The target is a bacterial DUF1579 domain-containing protein: MEGSFRRLPDRLVGSTTWVGYDGISNHKKLLDSNADFEEFEVDNPEKHLHIKAQTLRLYNPDSHQWSIYPLDLDKGVLSLPPVVGQFTGNRGEFYDQEQYKGRSILVRYVWLNISPKSARMEQSFSPDGGKTWETNWICELTR

The starting nanobody, numbered sequentially along its chain: QVQLQESGGGLVQPGGSLRLSCAASGTVLSRIGVGWYRQAPGKERELVASIGELGMKEYAESVEGRFTISRDNVKNTLYLQMNSLKPEDTAMYYCRDEDTDSWGQGTQVTVSS

This is the structural model for those sequences.
């Protein structure tokens, strides 16, 4: 899928300065299994920046949850722990916990409006245990 | 006490390679906000490469394909593999951790014939 991507480089400071990227997010199902590989590549030619990422996504049929494992293809390793979440209808919610600027934060990834031809993803940070959320990465994908 | 210590800089000929290391002490390197910046004389400090959310690696276009950022969580160390070096890569290279708002003291990379 091709798409338009916006990133807020200054997070949790009330910034409204977004940096735009264009590129692709491709998913490939591994055999007829509950495993999915994503390849993500975008650039901003005006700021001369390029972003790459790859993830492996695995479904746990006992818990009905997905795990997203970031891949480091340069080192040949996975990142642990994975980001975990689930889909309900055409909405996916995935959660992570990180340290950012001396604070423990929650990270939320939400997939919305999923259709054969389009999808939206929003990444948000919460510095307060989920009371408030700042969206800082937005992907608009089309076919 | 948070400290970032860069090493691995030096003088190389065009087309050569160097590997920079940034060893962290007093903290665990951030998972979503570590990177390398550089500053040439008379220029502003600029991003070279970083590691962010979901393992996203961001590169300046001028180094993409030639430089590779990586990390070793066991050694608590960030790396920058620099291949096919050019004279315009000459700069002081700094390690940064956004979580602690920390910078290293820098390591000089000089590419000249």
């Amino acid at each position: 899928m091709e798409g338009s991507f916006r990133r807020l480089p200054d997070r949790l400071v009330g910034s409204t300065t977004w940096v735009g990227y264009d590129g692709i997010s491709n998913h490939k199902k591994l055999l007829d299994s509950n495993a999915d590989f994503e390849e993500f590549e975008v650039d901003n030619p005006e700021k001369h920046l390029h972003i790459k990422a790859q993830t492996l996504r695995l479904y746990n049929p006992d818990s009905h949850q997905w795990s997203i494992y970031p891949l480091d293809l340069d080192k040949g390793v996975l990142s642990l722990p994975p980001v975990v979440g689930q889909f309900t209808g055409n909405r996916g919610e995935f959660y992570d916990q990180e340290q950012y600027k001396g604070r423990s934060i929650l990270v939320r990834y939400v997939w919305l409006n999923i259709s054969p031809k389009s999808a939206r993803m929003e990444q948000s940070f919460s510095p307060d245990g989920g009371k408030t959320w700042e969206t800082n990465w937005i992907c608009e994908l089309t076919r | 006490q948070v400290q970032l210590q860069e090493s691995g800089g030096g003088l190389v000929q065009p087309g050569g390679s160097l590997r920079l290391s940034c060893a962290a002490s007093g903290t665990v390197l951030s998972r979503i906000g570590v990177g390398w910046y550089r500053q040439a004389p008379g220029k502003e400090r600029e991003l070279v490469a970083s590691i962010g959310e979901l393992g996203m690696k961001e590169y300046a276009e001028s180094v993409e394909g030639r430089f590779t950022i990586s990390r070793d969580n066991v050694k608590n160390t960030l790396y920058l593999q620099m291949n096919s070096l050019k004279p315009e890569d000459t700069a002081m290279y700094y390690c940064r951790d956004e979580d602690t708002d920390s910078w290293g003291q820098g390591t000089q990379v000089t590419v000249s014939s």

Every structure and change in binding described here is a prediction, not a measurement.

## Trial 1: M56S

Does the M56S nanobody bind more tightly than the starting design? No, predicted binding is far weaker. In CDR2, M56 nestles against the target's F40, I51, A53 and W137. Serine only grazes this patch, and is probably too short and polar to cover it.

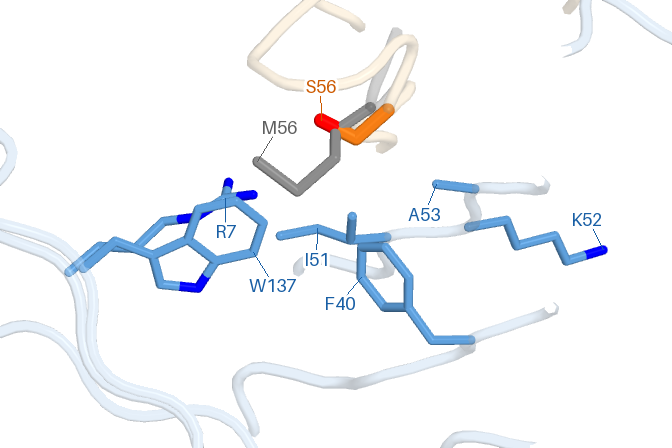
M56S, with the old side chain gray, the new one orange, and target residues including F40, I51 and W137 blue. Only one of the repeated predictions is pictured each time, with dashes for its possible hydrogen bonds; the text counts only contacts that most of the models share.

## Trial 2: S30N/D99N

Could S30N/D99N weaken the interaction? Unlikely; it is predicted to strengthen it. In CDR1, S30 only brushes target Q99, whereas the longer asparagine rests against it and hydrogen-bonds to its backbone. In CDR3, N99 keeps most of aspartate's bonds to the target's Y100–G102 loop. Either mutation could be responsible, and both enter the current lead.

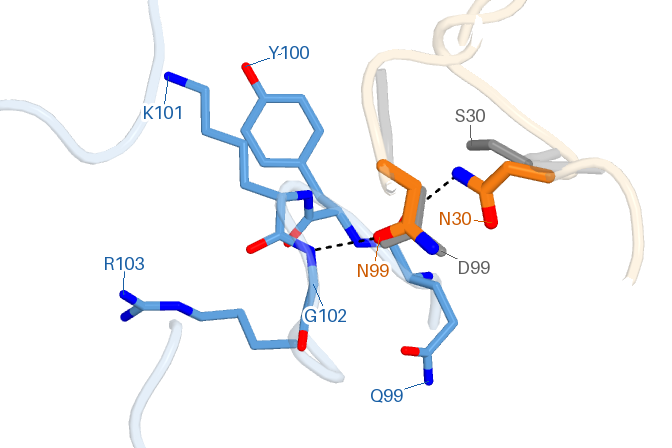
S30N/D99N beside target residues Q99 through R103.

## Trial 3: M56V

Is M56V better, worse or the same as the current lead? Its predicted binding is worse. Valine touches the same target residues as methionine, F40, I51, A53 and W137, so the contacts alone don't explain the loss. Perhaps a long, flexible chain fits them more snugly than a short, branched one.

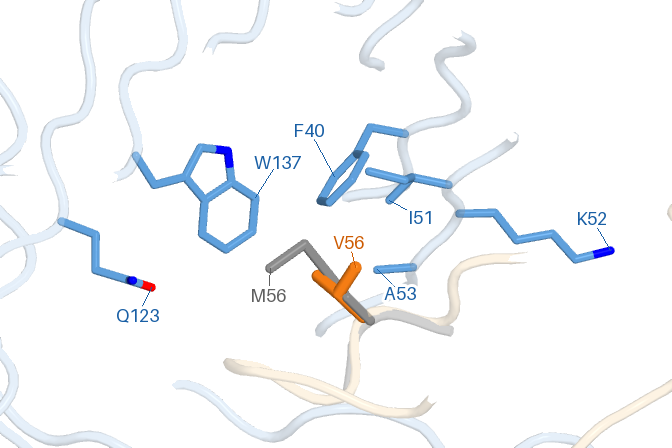
M56V among target residues F40, I51, A53 and W137.

## Trial 4: L54W/E58D/N99H

Does L54W/E58D/N99H gain or lose affinity? It is predicted to lose a great deal. In the current lead, L54 meets target V83 and Y109, E58 forms a salt bridge with target R7, and N99 holds the target's Y100–G102 loop. The variant cannot be placed reliably on the target, so the cause stays unclear.

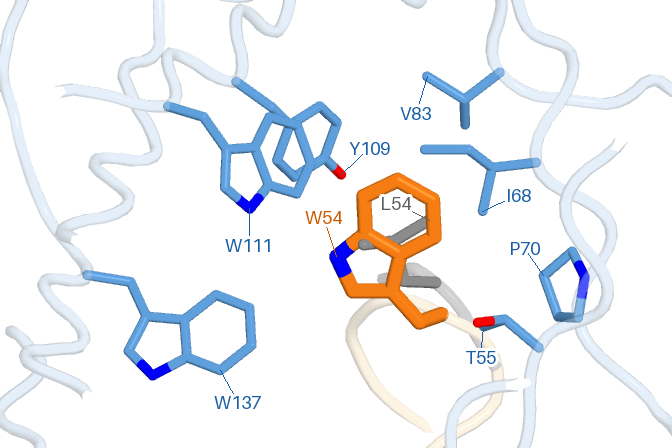
L54W with target residues P70, V83, Y109 and W137.

## Trial 5: Y59L

If Y59L were made, would binding suffer? No, predicted binding improves, and L59 joins the current lead. Tyrosine and leucine make the same backbone hydrogen bond from CDR2 to target H50, which leaves the gain unexplained.

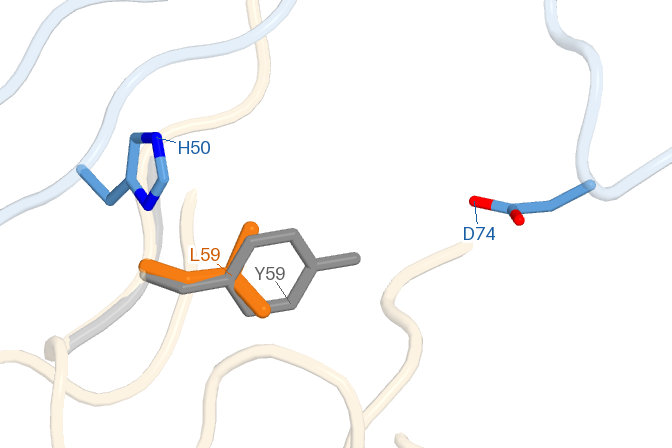
Y59L with target residues H50 and D74.

## Trial 6: E58N/L59D

Does E58N/L59D bind more tightly than the current lead? No, modelled binding is much weaker. N58 gains a bond to the backbone of target H50 but gives up glutamate's salt bridge to target R7 and hydrogen bond to Y21. D59 keeps its backbone bond. The lost charge pair is a plausible cause, though either mutation may contribute.

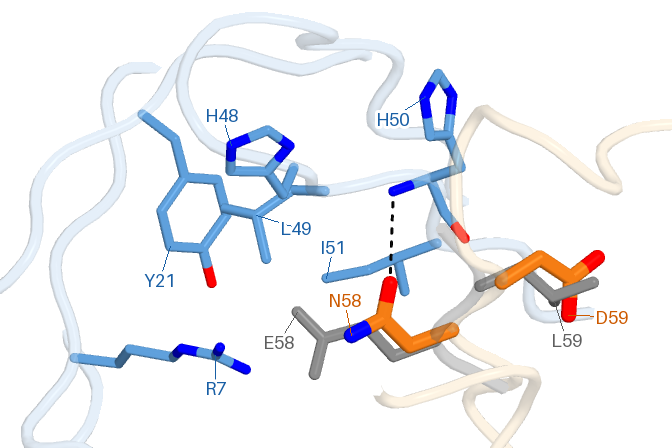
E58N/L59D near target residues R7, Y21 and H50.

## Trial 7: E53D

Could E53D weaken the interaction? Yes, it is predicted to. This CDR2 residue keeps its salt bridge with target R11 but loses its hydrogen bond to target Q123. Aspartate is one carbon shorter than glutamate, suggesting that reach matters even when charge is preserved.

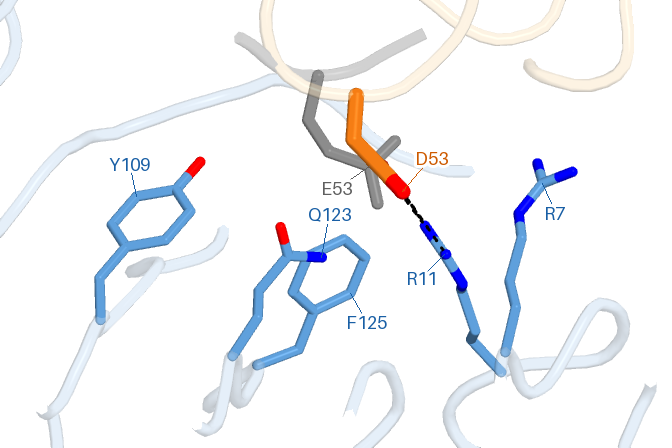
E53D beside target residues R11, Q123 and F125.

## Trial 8: R31Y/G55T

Is R31Y/G55T better, worse or the same for binding? Worse, by prediction. Tyrosine trades R31's salt bridge with target E98 for contact with target Q99, which the binder's N30 lets go. T55 reaches target D72 and S79, where glycine offered little. Those additions apparently cannot offset the losses.

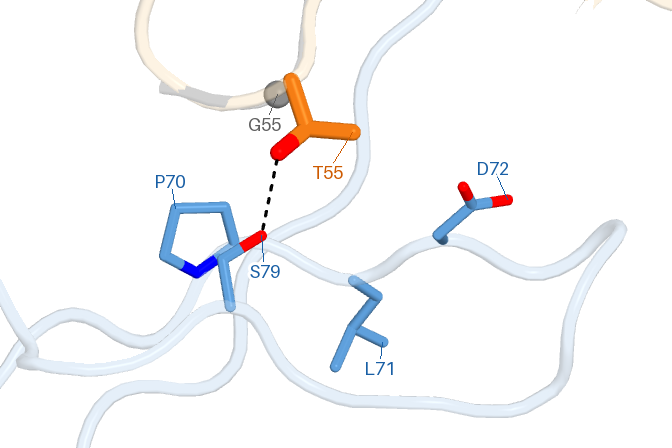
G55T with target residues P70, L71, D72 and S79.

## Trial 9: G55K/N99D

Does G55K/N99D gain or lose affinity? It loses predicted affinity. K55 adds contact with target S79, but D99 merely leans on target K101, without asparagine's hydrogen bonds to that loop. The binder's K57 also loses its backbone bond to target K52. Aspartate bonded to the loop in the starting design, so its effect seems to depend on context.

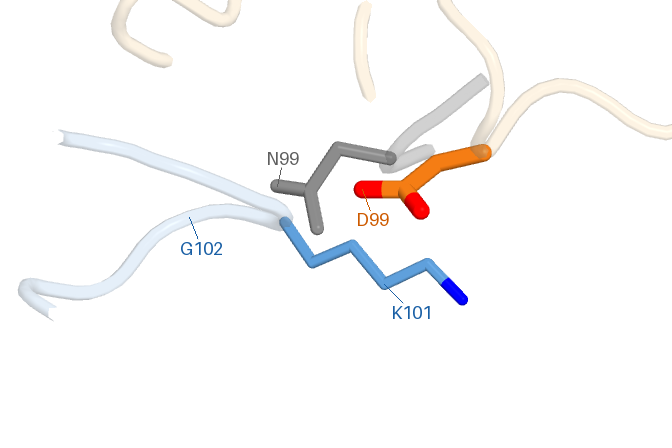
N99D near target K101 and G102, with the old binder laid onto the new pose.

## Trial 10: N30I/L54I/M56Y

If N30I/L54I/M56Y were made, would binding suffer? Yes, predicted binding suffers badly. The mutations replace N30, which hydrogen-bonds to target Q99, and reshape two hydrophobic CDR2 contacts. Tyrosine might crowd methionine's place beside target I51, A53 and W137, but no trustworthy model of the complex emerges to check that.

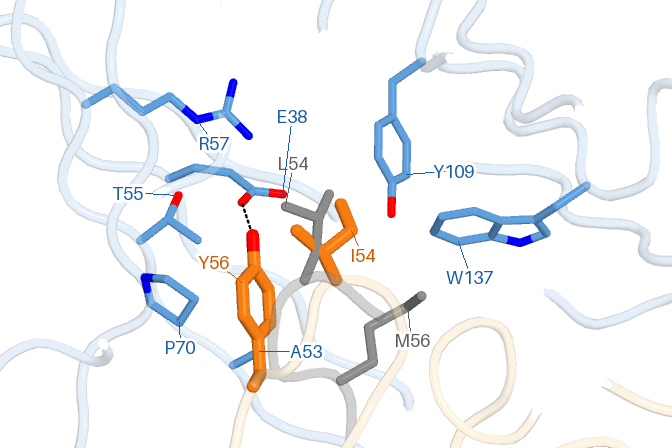
L54I/M56Y with target residues A53, P70, Y109 and W137.

## Trial 11: V28T/G52F/G55N

Does V28T/G52F/G55N bind more tightly than the current lead? Yes, it is predicted to. G52 had no lasting contact, whereas phenylalanine lies against target R7, I51 and W137, plausibly filling unused space. N55 adds a hydrogen bond to the backbone of target L71, and position 28 makes no steady contact either way. Their contributions cannot be separated, and all three carry forward.

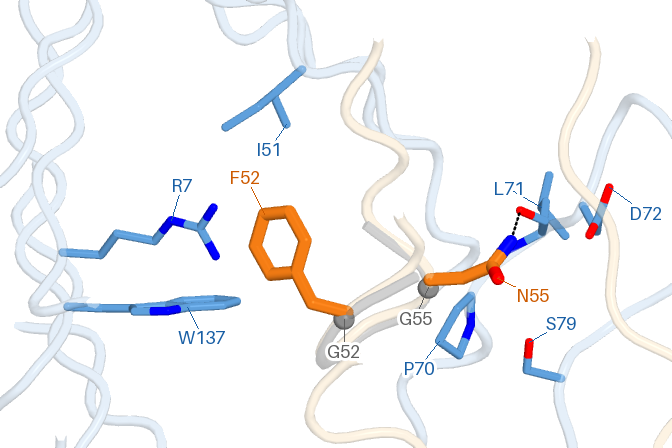
G52F/G55N among target residues R7, I51, L71 and W137.

## Trial 12: E58Y

Could E58Y weaken the interaction? Yes, the predicted loss is large. Tyrosine still touches target L49 but forfeits the salt bridge to R7, the hydrogen bond to Y21 and the contact with I51. This single mutation strengthens the case that glutamate's charge and shape suit the site.

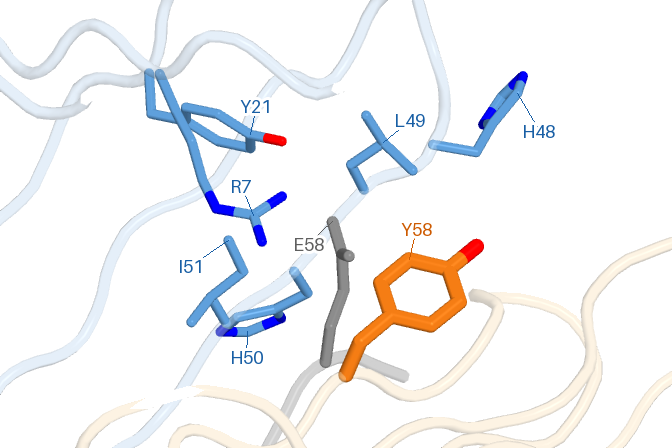
E58Y beside target residues R7, Y21, L49 and I51.

## Trial 13: F52L/E53S/N99D

Is F52L/E53S/N99D better, worse or the same as the current lead? Computed binding is worse. L52 retains target R7 but no longer reaches I51 or W137. S53 keeps the bond to target Q123 without the R11 salt bridge, and D99 loses its bond to target Y100. Any of these could contribute.

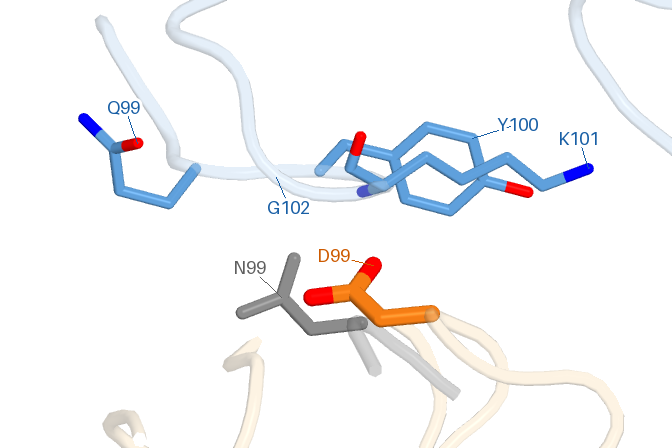
N99D with target residues Q99 through G102.

## Trial 14: L54E/L59S

Does L54E/L59S gain or lose affinity? Predicted affinity falls sharply. L54 sits against target P70, Y109 and W137; glutamate leaves both aromatic rings and hydrogen-bonds to target S79. S59 preserves the backbone bond to target H50. A charge probably suits leucine's greasy surroundings poorly, although L59S may share the blame.

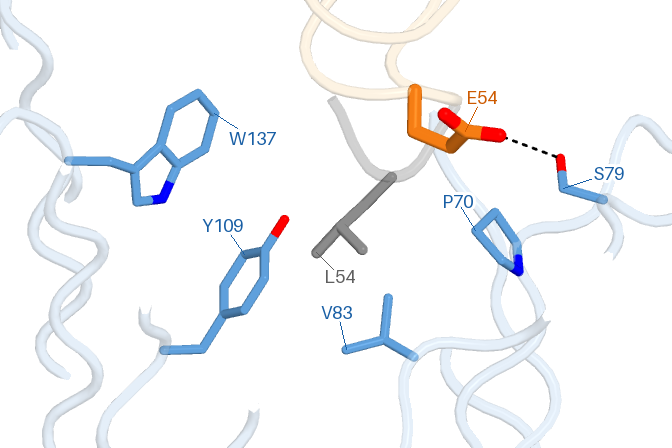
L54E among target residues P70, S79, Y109 and W137.

## Trial 15: N30Y

If N30Y were made, would binding suffer? Yes, it is expected to. Tyrosine swaps the hydrogen bond to target Q99 for one to G102, and rests on target Q99 and Y100. Meanwhile, the binder's R31, I32 and F52 each lose a contact, suggesting that the bulky ring shifts the wider fit.

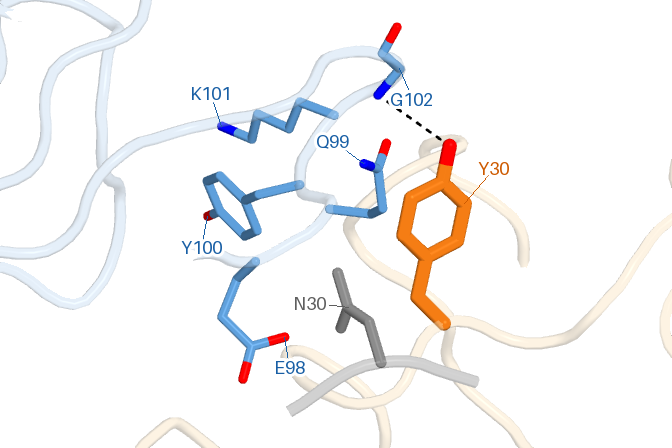
N30Y beside target residues E98 through G102.

## Trial 16: E53V

Does E53V bind more tightly than the current lead? No, predicted binding is weaker. Valine only skims target Y109 and Q123. Short and nonpolar, it can replace neither glutamate's salt bridge with target R11 nor its hydrogen bond to Q123, which likely explains the drop.

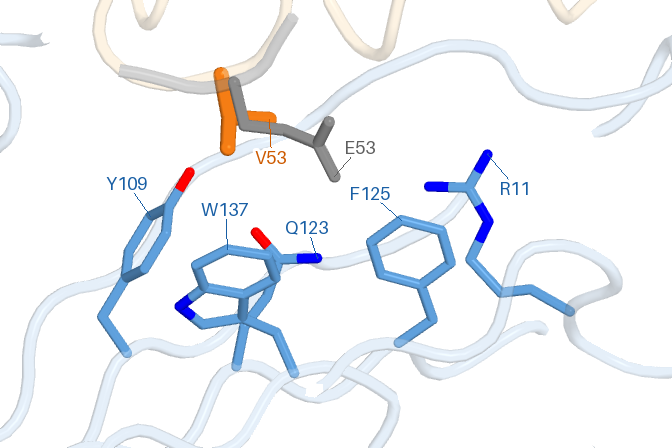
E53V with target residues R11, Y109, Q123 and W137.

## What the predictions favor

The best design comes from trial 11. It carries V28T/S30N/G52F/G55N/Y59L/D99N and is predicted to bind far better than the start, through a confidently modelled interface.

Its sequence: QVQLQESGGGLVQPGGSLRLSCAASGTTLNRIGVGWYRQAPGKERELVASIFELNMKELAESVEGRFTISRDNVKNTLYLQMNSLKPEDTAMYYCRDENTDSWGQGTQVTVSS

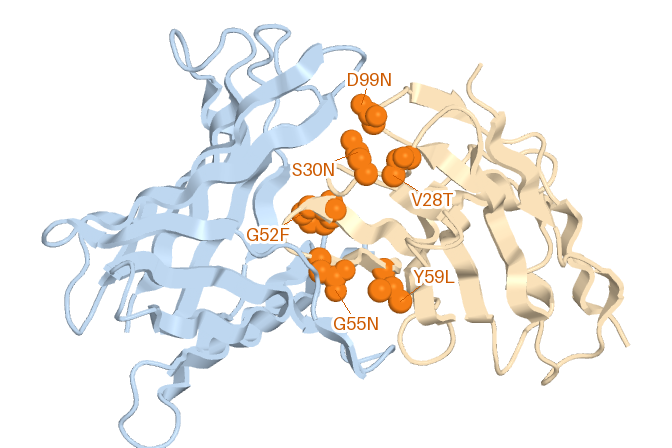
The final complex, with the target pale blue, the binder pale orange and side chains that differ from the start as orange spheres.

CDR2 carries much of the interface. The predictions favor hydrophobic F52, L54 and M56 around target W137, alongside glutamates at 53 and 58 that reach target R11 and R7. The binder's K57, L59 and E61 pair with a target strand through their backbones, and leucine outperforms tyrosine at 59 for no evident reason.

Around this core, the favored design uses asparagines at 30, 55 and 99 to hydrogen-bond to the target's backbone, though each arrived with other mutations. Its R31 pairs with target D96 and E98.

The predictions argue against shrinking M56, shortening or neutralizing E53, and putting tyrosine at 30 or 58. Less directly, they discourage a negative charge at 54. Above all, they favor adding contacts while keeping the existing salt bridges and hydrophobic core intact.